Changing an antibody's contacts with a DUF1330 protein

The target is a DUF1330 domain-containing protein from Novosphingobium, and the sequence used here may be just one domain of it.

Target sequence: MASYVLSMMNKHDLAKYGEYMAQGFVSLEGLPFEVVVGENLETLEGTAPGSSVVLMKFPDKDAAMKWYRSEAYQKAIPIRHQAAETIFAVHFTDDQ

The site combines a helical stretch, running roughly from Leu14 to Leu28, with a loop carrying Pro32 and Phe33 and a strand that continues from Glu34 to Val37. The binder is an antibody Fv, with its heavy and light chains each numbered sequentially and not by an antibody scheme.

Starting design: VH: EVQLVQSGRGLVRPGGSLRLSCAASGFTDIYHWDSWVRQGPGMGLEWVSTISFNNGLTYYVDSVKGRFTISRDNSKDTLFLHMTSLRAEDTAVYYCAKIRFRPFVPEGIYSWGQGTLVTVSS VL: DIVMTQSPSTLSASVGDRVTITCRASQSIFNYLAWYQQKPGKAPKLLMYKASNLHTGVPSRFSGSGSGTEFTLTISSLQTDDFATYYCQKNNGPPFTFGPGTKVEIK

The predicted pose of the binder on its target:
């Protein structure tokens, strides 16, 4: 059962966000994942509280949590917080 | 229009040193990574080295570790490869390369320099 | 380290032929693979990234597929401009290794 990590944020320091992305690359090296990024959101209904979305897909929850809790990714989180306001970051599975 | 303009060719003896340069212009993407890729006579492409946009990450193919150093002057958008302890097998055309980086993976080399021939011989 | 292989090493074809080139990785690289075209004396050009995404300006007769360990580049109807050497490259992490290449030449 595939696992997903969905986040929404508002970036306010693009150079610092680049540092986060580089540490993110280090944290994901050799791992099976897919990612979709949305930067130019078009609101269809309601209010979008953020301007950027990232959807990550992992083979299962163990893979997603191993990555999220890894020393390498945990080092990236403070950098992301310096670069962007996190609106949310959530994990879910495909409940088919 | 984006361009990568490399230095001319280099001729050097075994054990020698050489620094390659690659000047970039017209690029607006701030997250690009840079690479050196080489191709020996009649050979395929070989990845040599990569540097992240903020100069914080550097990677090398094993055969050049400890001998080659990648660097970039961000103020001039100029990429360098400092090569030392050169060997005959380092003889190749060296290409500089711009890589589009999207979270969290380099996607591919979307721009290449014209190539610089480096010849290492007695 | 992940070994990249390509088959065939050389392929002879005629204008109008459907051409398929295979790239294999010794371990999964998911979809993090790029394809390049190189003509003699010229720098390579990007064709595809993330296995199946066509780079801007590349003709639609080129397509890519695959994930994990096996990938294909397909030219649906070969044109004279397509006689070249084709390389795959893994992008999932260092080393960013190229395949050995597939030369497509006139039959």
């Amino acid at each position: 059962m595939a696992s997903y990590v969905l986040s929404m944020m508002n970036k306010h320091d693009l150079a610092k966000y680049g540092e986060y992305m580089a540490q993110g690359f280090v944290s994901l090296e050799g791992l099976p994942f897919e990612v979709v990024v949305g930067e130019n959101l078009e609101t269809l209904e309601g209010t979008a509280p953020g301007s950027s979305v990232v959807l990550m897909k992992f083979p299962d929850k163990d893979a997603a949590m191993k990555w999220y809790r890894s020393e390498a990714y945990q080092k990236a989180i403070p950098i992301r917080h310096q670069a962007a306001e996190t609106i949310f970051a959530v994990h879910f599975t495909d409940d088919q | 229009e984006v361009q990568l303009v490399q230095s001319g060719r280099g001729l050097v003896r075994p054990g020698g040193s050489l620094r390659l340069s690659c000047a970039a212009s017209g690029f607006t993407d701030i997250y690009h990574w840079d690479s050196w890729v080489r191709q020996g006579p009649g050979m395929g492409l070989e990845w040599v080295s990569t540097i992240s946009f903020n100069n914080g990450l550097t990677y090398y193919v094993d055969s050049v570790k400890g001998r080659f150093t990648i660097s970039r002057d961000n103020s001039k958008d100029t990429l360098f490869l400092h090569m030392t302890s050169l060997r005959a097998e380092d003889t190749a055309v060296y290409y500089c390369a711009k890589i589009r980086f999207r979270p969290f993976v380099p996607e591919g080399i979307y721009s290449w320099g014209q190539g610089t021939l480096v010849t290492v011989s007695s | 380290d992940i070994v990249m292989t390509q088959s065939p090493s050389t392929l002879s074809a005629s204008v109008g032929d459907r051409v398929t080139i295979t790239c294999r990785a010794s371990q999964s690289i998911f979809n993090y693979l790029a394809w390049y075209q190189q003509k003699p004396g010229k720098a390579p050009k990007l064709l595809m990234y993330k296995a199946s995404n066509l780079h801007t300006g590349v003709p639609s007769r080129f397509s890519g597929s695959g994930s994990g360990t096996e990938f294909t580049l397909t030219i649906s109807s070969l044109q004279t401009d397509d006689f070249a050497t084709y390389y795959c490259q893994k992008n999932n992490g260092p080393p960013f290794t190229f395949g050995p290449g597939t030369k497509v030449e006139i039959k």

All structures and binding effects here come from calculation, and none has been measured. Each candidate is made from the best design so far, the parent, and compared with it.

What happens with light Y32H, in CDR-L1? Predicted binding is essentially unchanged. Tyr32 lies against the target's Phe33 and hydrogen-bonds to its backbone, and histidine, a smaller ring that also carries polar atoms, does both jobs. The parent stays.

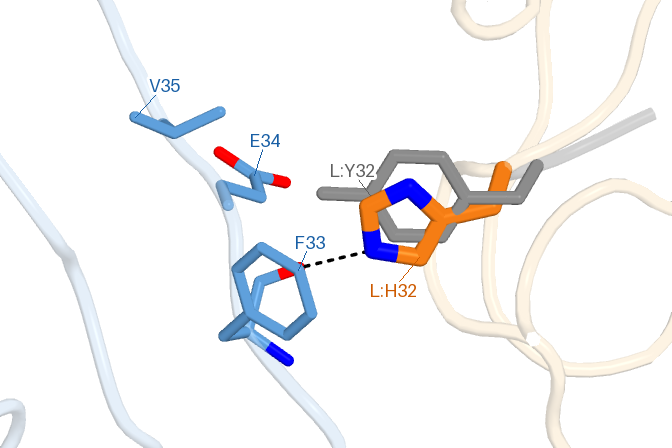
Light Y32H beside target Phe33, Glu34 and Val35, with the old side chain in gray, the new one in orange and target residues in blue. Here and below, any dashes link polar atoms that lie close in one sampled model; a bond that most other predictions lack is treated as absent in the text.

And with leucine in the same place, light Y32L? Predicted binding is weaker. Leucine still touches the target's Phe33, but its hydrocarbon side chain cannot form the hydrogen bond. Since tyrosine and histidine both can, this position seems to want a polar group as well as contact.

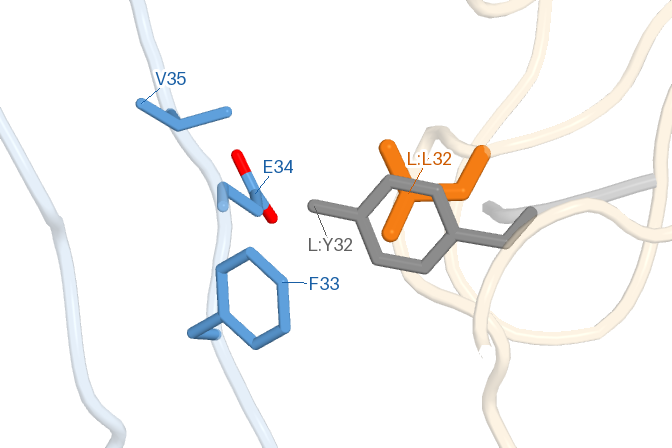
Light Y32L with target Phe33, Glu34 and Val35.

How does light F30D fare, in the same loop? The calculation strongly disfavors it. Phe30 rests on the target's Pro32, whereas with aspartate no reliable binding arrangement emerges, so there are no new contacts to read. One possibility is that a negative charge is unwelcome near the target's Glu34.

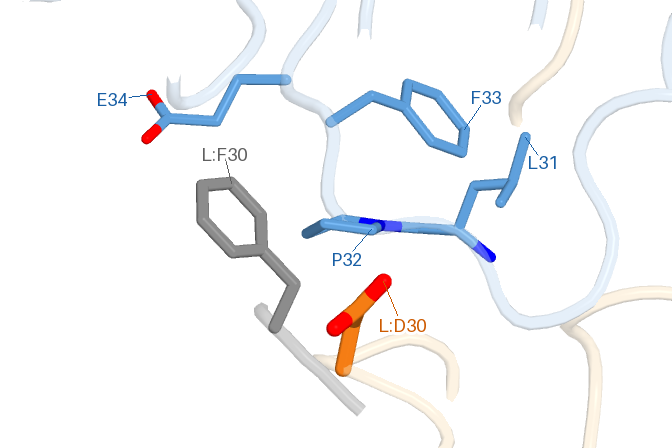
Light F30D with target Leu31, Pro32, Phe33 and Glu34.

What does heavy P103G do to CDR-H3? Predicted binding is improved. Proline sits against the target's Met21 and Val37, while glycine only grazes those two, Phe33 and Val35. Elsewhere, heavy Phe53 gains contact with target Glu19. Glycine allows backbone shapes that proline forbids, so the loop may settle more comfortably. This candidate becomes the parent.

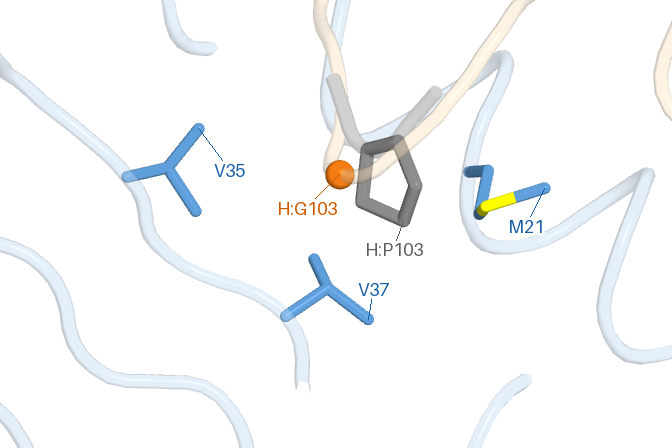
Heavy P103G with target Met21, Val35 and Val37.

What about heavy Y31F, which removes a hydroxyl from CDR-H1? Predicted binding is about the same. The hydrogen bond to the backbone of target Leu14 goes, as does the contact between heavy Phe53 and Glu19, but the ring still covers Leu14, Tyr17, Gly18 and Met21. The ring apparently matters more than its hydroxyl. The swap is not kept.

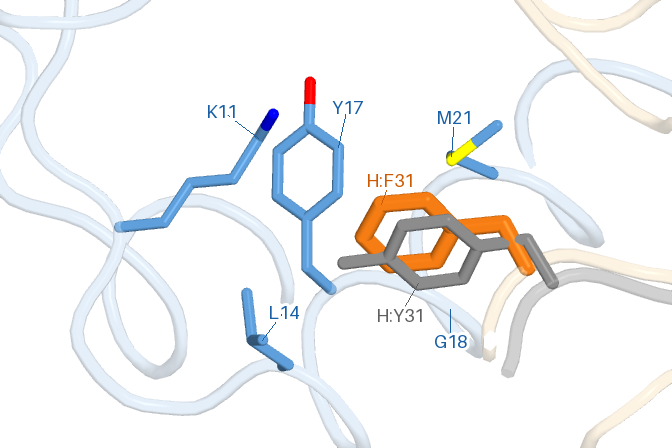
Heavy Y31F with target Lys11, Leu14, Tyr17, Gly18 and Met21.

Suppose heavy Y31I and heavy W33F are made together? Predicted binding is much weaker, and the calculation cannot place the antibody with any certainty. In the parent, Tyr31 covers the start of the target's helical stretch and Trp33 meets Ala22 and Phe25. Shrinking both plausibly removes too much fitted surface, though we cannot divide the loss between them.

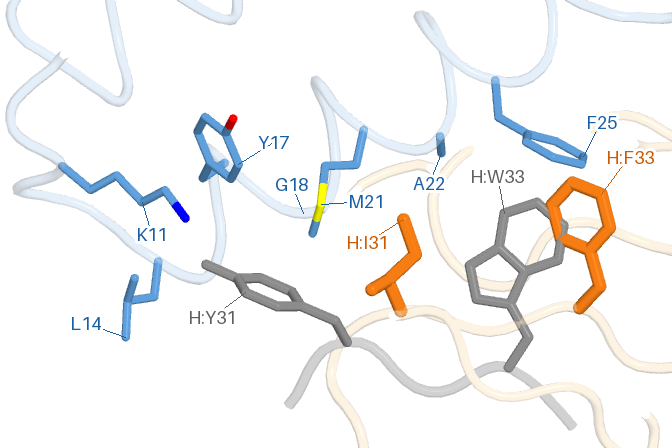
Heavy Y31I and W33F with target Leu14, Tyr17, Gly18, Met21, Ala22 and Phe25.

How does light Y32H do on the parent that carries heavy Gly103? This time the calculation favors it. Histidine again keeps the contact and the backbone hydrogen bond with target Phe33, and neighboring light Asn31 now reaches target Glu34. Perhaps the smaller ring lets this loop sit closer once CDR-H3 has changed. A swap's effect can depend on its background, and this one joins the parent.

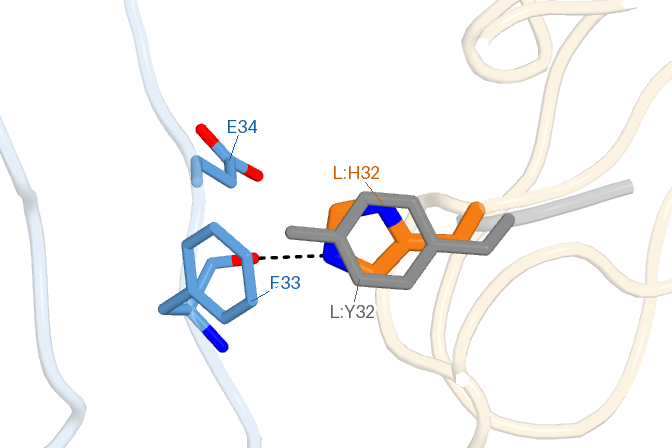
Light Y32H with target Phe33 and Glu34.

What follows from pairing heavy F53Y, in CDR-H2, with heavy V105D, in CDR-H3? Predicted binding is reduced. Residue 53 keeps target Gly18 but trades Glu19 for Ala15, leaving Glu19 to heavy Asn54. Asp105 keeps valine's contact with target Phe33 and adds Val35. Meanwhile heavy Tyr59 loses Phe25, heavy Phe101 loses Met21 and light Asn31 loses Glu34. A charge against nonpolar residues could be costly, but neither swap is tested alone.

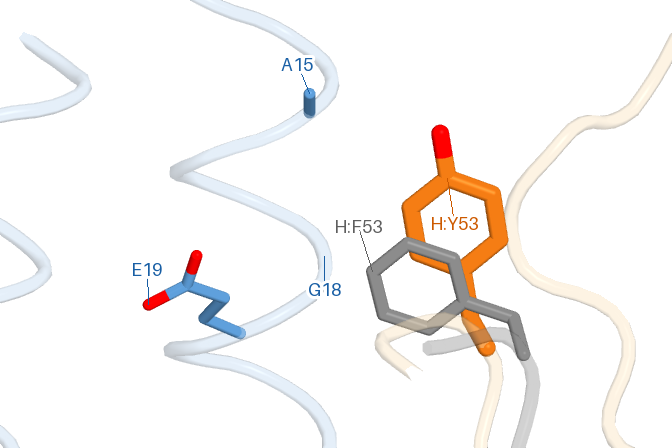
Heavy F53Y with target Ala15, Gly18 and Glu19.

Now take light F96Q, in CDR-L3: which way does it go? It is disfavored by the calculation. Phe96 meets the target's Phe25, whereas glutamine finds no lasting partner on the target. Heavy Tyr59 and Pro106 also lose Phe25, and light Pro94 loses Glu29. The ring appears to support a nonpolar cluster that a flexible amide cannot hold together.

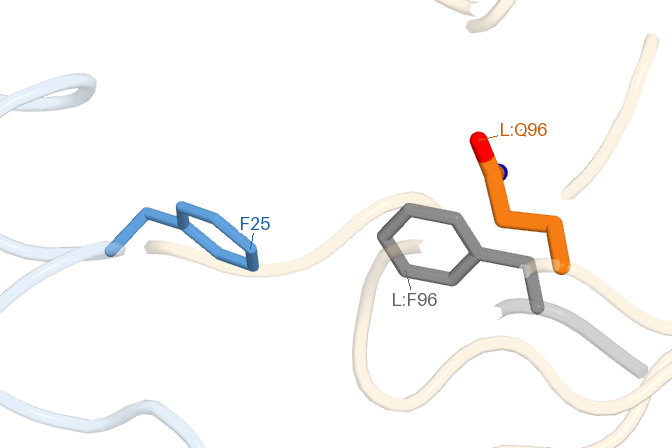
Light F96Q with target Phe25.

What if CDR-H2 takes heavy L57V? Predicted binding hardly moves. The shorter valine still reaches the target's Ala22 and Val26. Heavy Tyr59 gains Glu29, while heavy Tyr31 lets go of Leu14 and light Pro94 of Phe25. Either aliphatic side chain seems adequate in this background, and the parent keeps leucine.

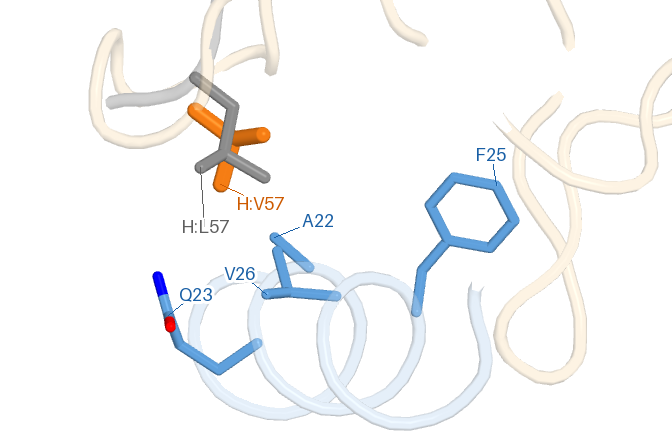
Heavy L57V with target Ala22, Gln23, Phe25 and Val26.

And heavy Y59D, two residues along? Here predicted binding is far weaker. Tyrosine lies against the target's Phe25, but aspartate merely brushes Ala15, well along the helix, which suggests that the antibody has shifted. Heavy Tyr31 loses contact with Leu14, heavy Phe53 loses Glu19, and light Lys50 loses its hydrogen bond to the Val35 backbone. A short, charged group is probably a poor substitute for a ring beside Phe25.

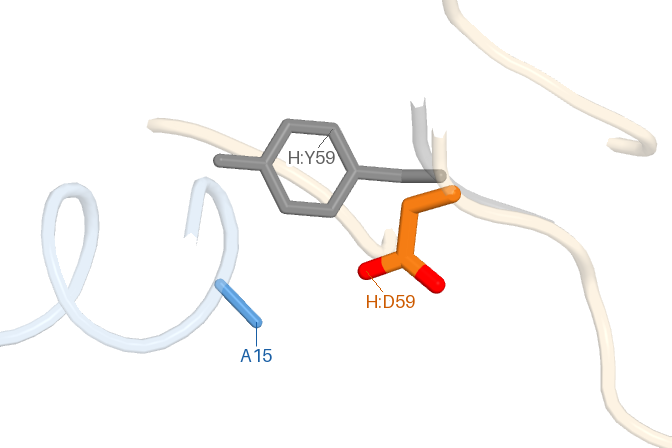
Heavy Y59D with target Ala15, the old binder laid onto the new pose.

How does the site respond to heavy F53M? Predicted binding is roughly unchanged. Methionine retains phenylalanine's contact with target Gly18 but not with Glu19, and heavy Tyr31 loses its hydrogen bond to Leu14. An aromatic ring does not seem essential here. The parent stays.

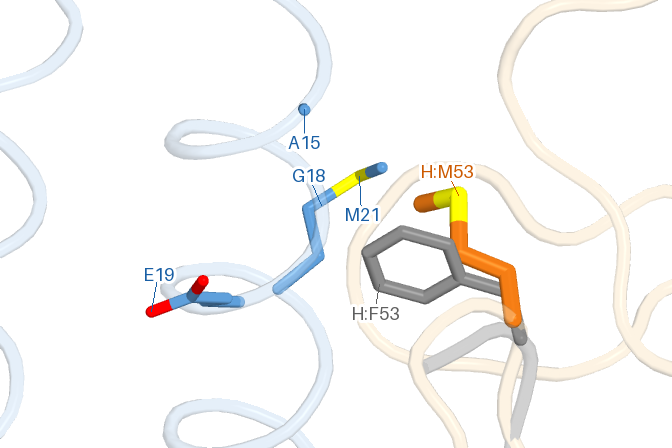
Heavy F53M with target Ala15, Gly18, Glu19 and Met21.

What comes of heavy L57W together with heavy P106Q? The pair gives weaker predicted binding. Trp57 touches the target's Ala22 and Val26 just as leucine does, and Gln106, in CDR-H3, touches Phe25 just as proline does. The contacts therefore do not explain the result. Extra bulk at one position or lost rigidity at the other might be responsible.

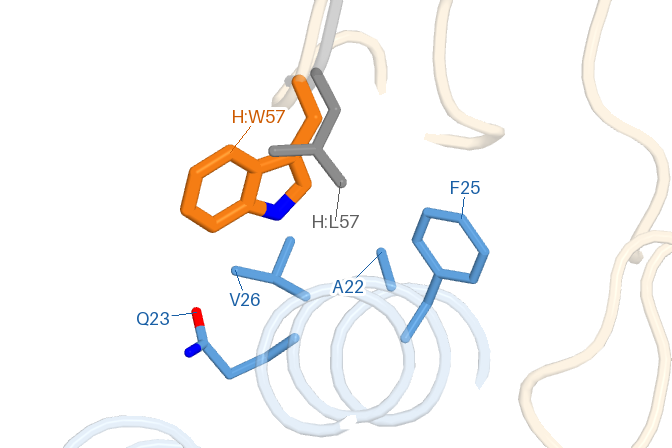
Heavy L57W with target Ala22, Gln23, Phe25 and Val26.

Consider heavy W33L with heavy F101Y: what would you expect? Predicted binding is greatly reduced. Leu33 fails to hold tryptophan's contacts with target Ala22 and Phe25, and residue 101, in CDR-H3, keeps Met21 but loses Phe25. Heavy Val105 gains Val35, but heavy Tyr31 loses contact with Leu14, heavy Leu57 loses Val26, and the bond from light Lys50 to Val35 breaks. Both candidates that shrink Trp33 fare very poorly, which hints that its broad ring matters, although each includes another swap.

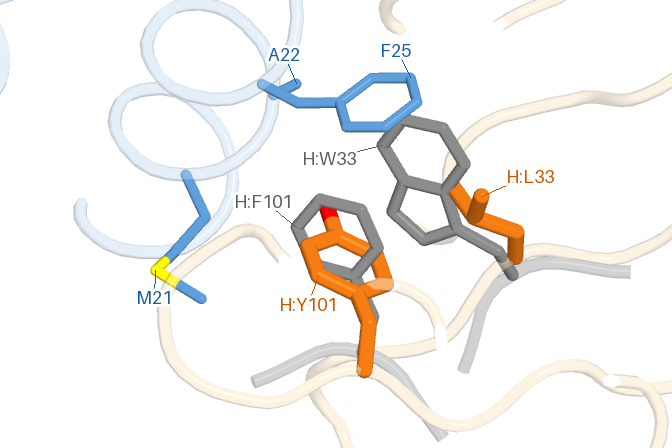
Heavy W33L and F101Y with target Met21, Ala22 and Phe25.

What does heavy F53H bring? The calculation has no real preference between it and the parent. Histidine stays against target Gly18 and adds a hydrogen bond to its backbone, but gives up Glu19, while heavy Trp33 loses Ala22. An added hydrogen bond is no guarantee of progress, and the swap is not kept.

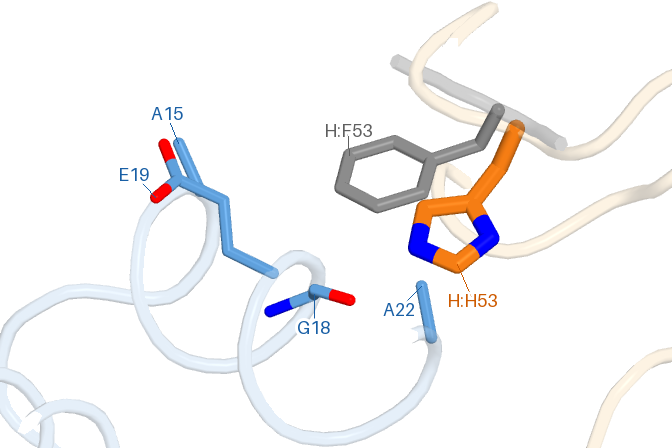
Heavy F53H with target Ala15, Gly18, Glu19 and Ala22.

What happens when both CDR1 loops change, with heavy I30P and light F30N? Predicted binding is stronger. Heavy Pro30 keeps isoleucine's contact with target Leu14, and light Asn30 keeps phenylalanine's with Pro32. Heavy Arg102 gains Val37, while heavy Tyr31 loses its hydrogen bond to Leu14. Proline may steady its loop, but neither swap can take the credit alone. Asparagine is about the size of aspartate, so the earlier trouble at light 30 may reflect charge more than the missing ring, though the backgrounds differ. Both swaps pass into the parent.

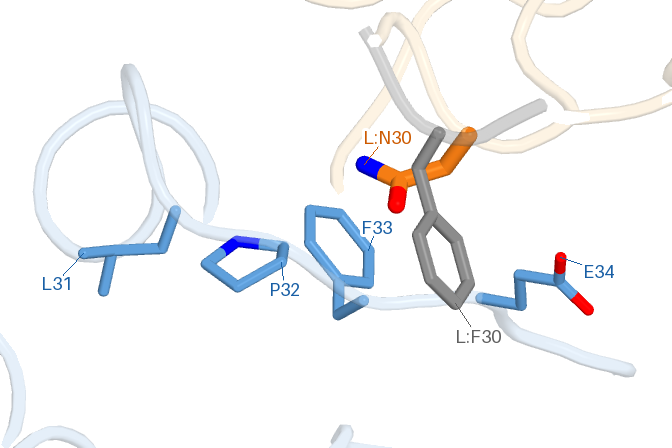
Light F30N with target Leu31, Pro32, Phe33 and Glu34.

How does heavy L57V fare on this parent? Now predicted binding is reduced. Valine holds target Val26 but no longer reaches Ala22, which heavy Phe101 picks up. Valine kept both contacts when it made no difference earlier, so leucine's extra reach appears to count in this background. Leucine stays.

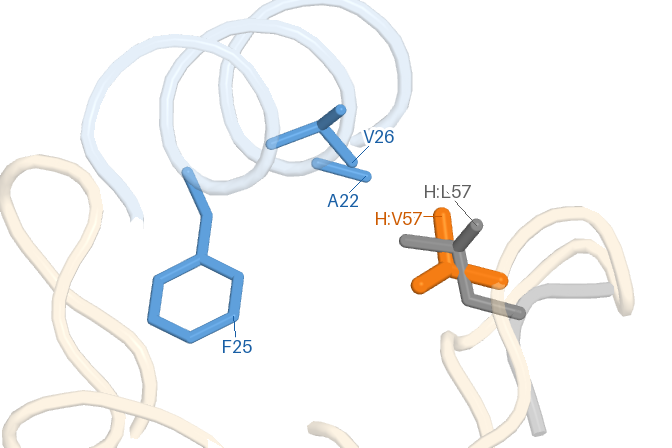
Heavy L57V with target Ala22, Phe25 and Val26.

The best design overall thus carries heavy I30P and P103G with light F30N and Y32H. Its predicted binding is much stronger than the starting design's, and its interface is modelled with confidence.

Final design: VH: EVQLVQSGRGLVRPGGSLRLSCAASGFTDPYHWDSWVRQGPGMGLEWVSTISFNNGLTYYVDSVKGRFTISRDNSKDTLFLHMTSLRAEDTAVYYCAKIRFRGFVPEGIYSWGQGTLVTVSS VL: DIVMTQSPSTLSASVGDRVTITCRASQSINNHLAWYQQKPGKAPKLLMYKASNLHTGVPSRFSGSGSGTEFTLTISSLQTDDFATYYCQKNNGPPFTFGPGTKVEIK

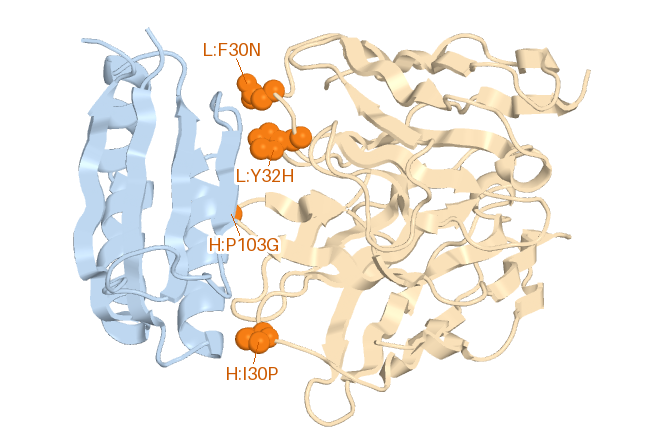
The final complex, with the target in pale blue, the binder in pale orange and side chains that differ from the start as orange spheres.

So what does this target want? The predictions favor aromatic and other nonpolar side chains along its helical face. Target Phe25 is the hub, surrounded by heavy Trp33, Tyr59, Phe101 and Pro106 and light Pro94 and Phe96. Heavy Phe104, never varied, spans Tyr20, Met21, Gly24, Leu28 and Met56. Heavy 31 is well served by a ring over Leu14, Tyr17, Gly18 and Met21, and its tyrosine also hydrogen-bonds to Lys11 in the final model. Leucine is the more dependable choice at heavy 57, bridging Ala22 and Val26, while heavy 53 accepts phenylalanine, methionine or histidine.

Along the target's loop and strand, the predictions favor polar groups that meet the backbone: light His32 at Phe33, light Lys50 at Val35 and heavy Arg102 at Val37. They prefer glycine to proline at heavy 103, and favor light Asn30 together with heavy Pro30. They argue against aspartate at light 30 or heavy 59, against a purely nonpolar side chain such as leucine at light 32, and against stripping rings from around Phe25.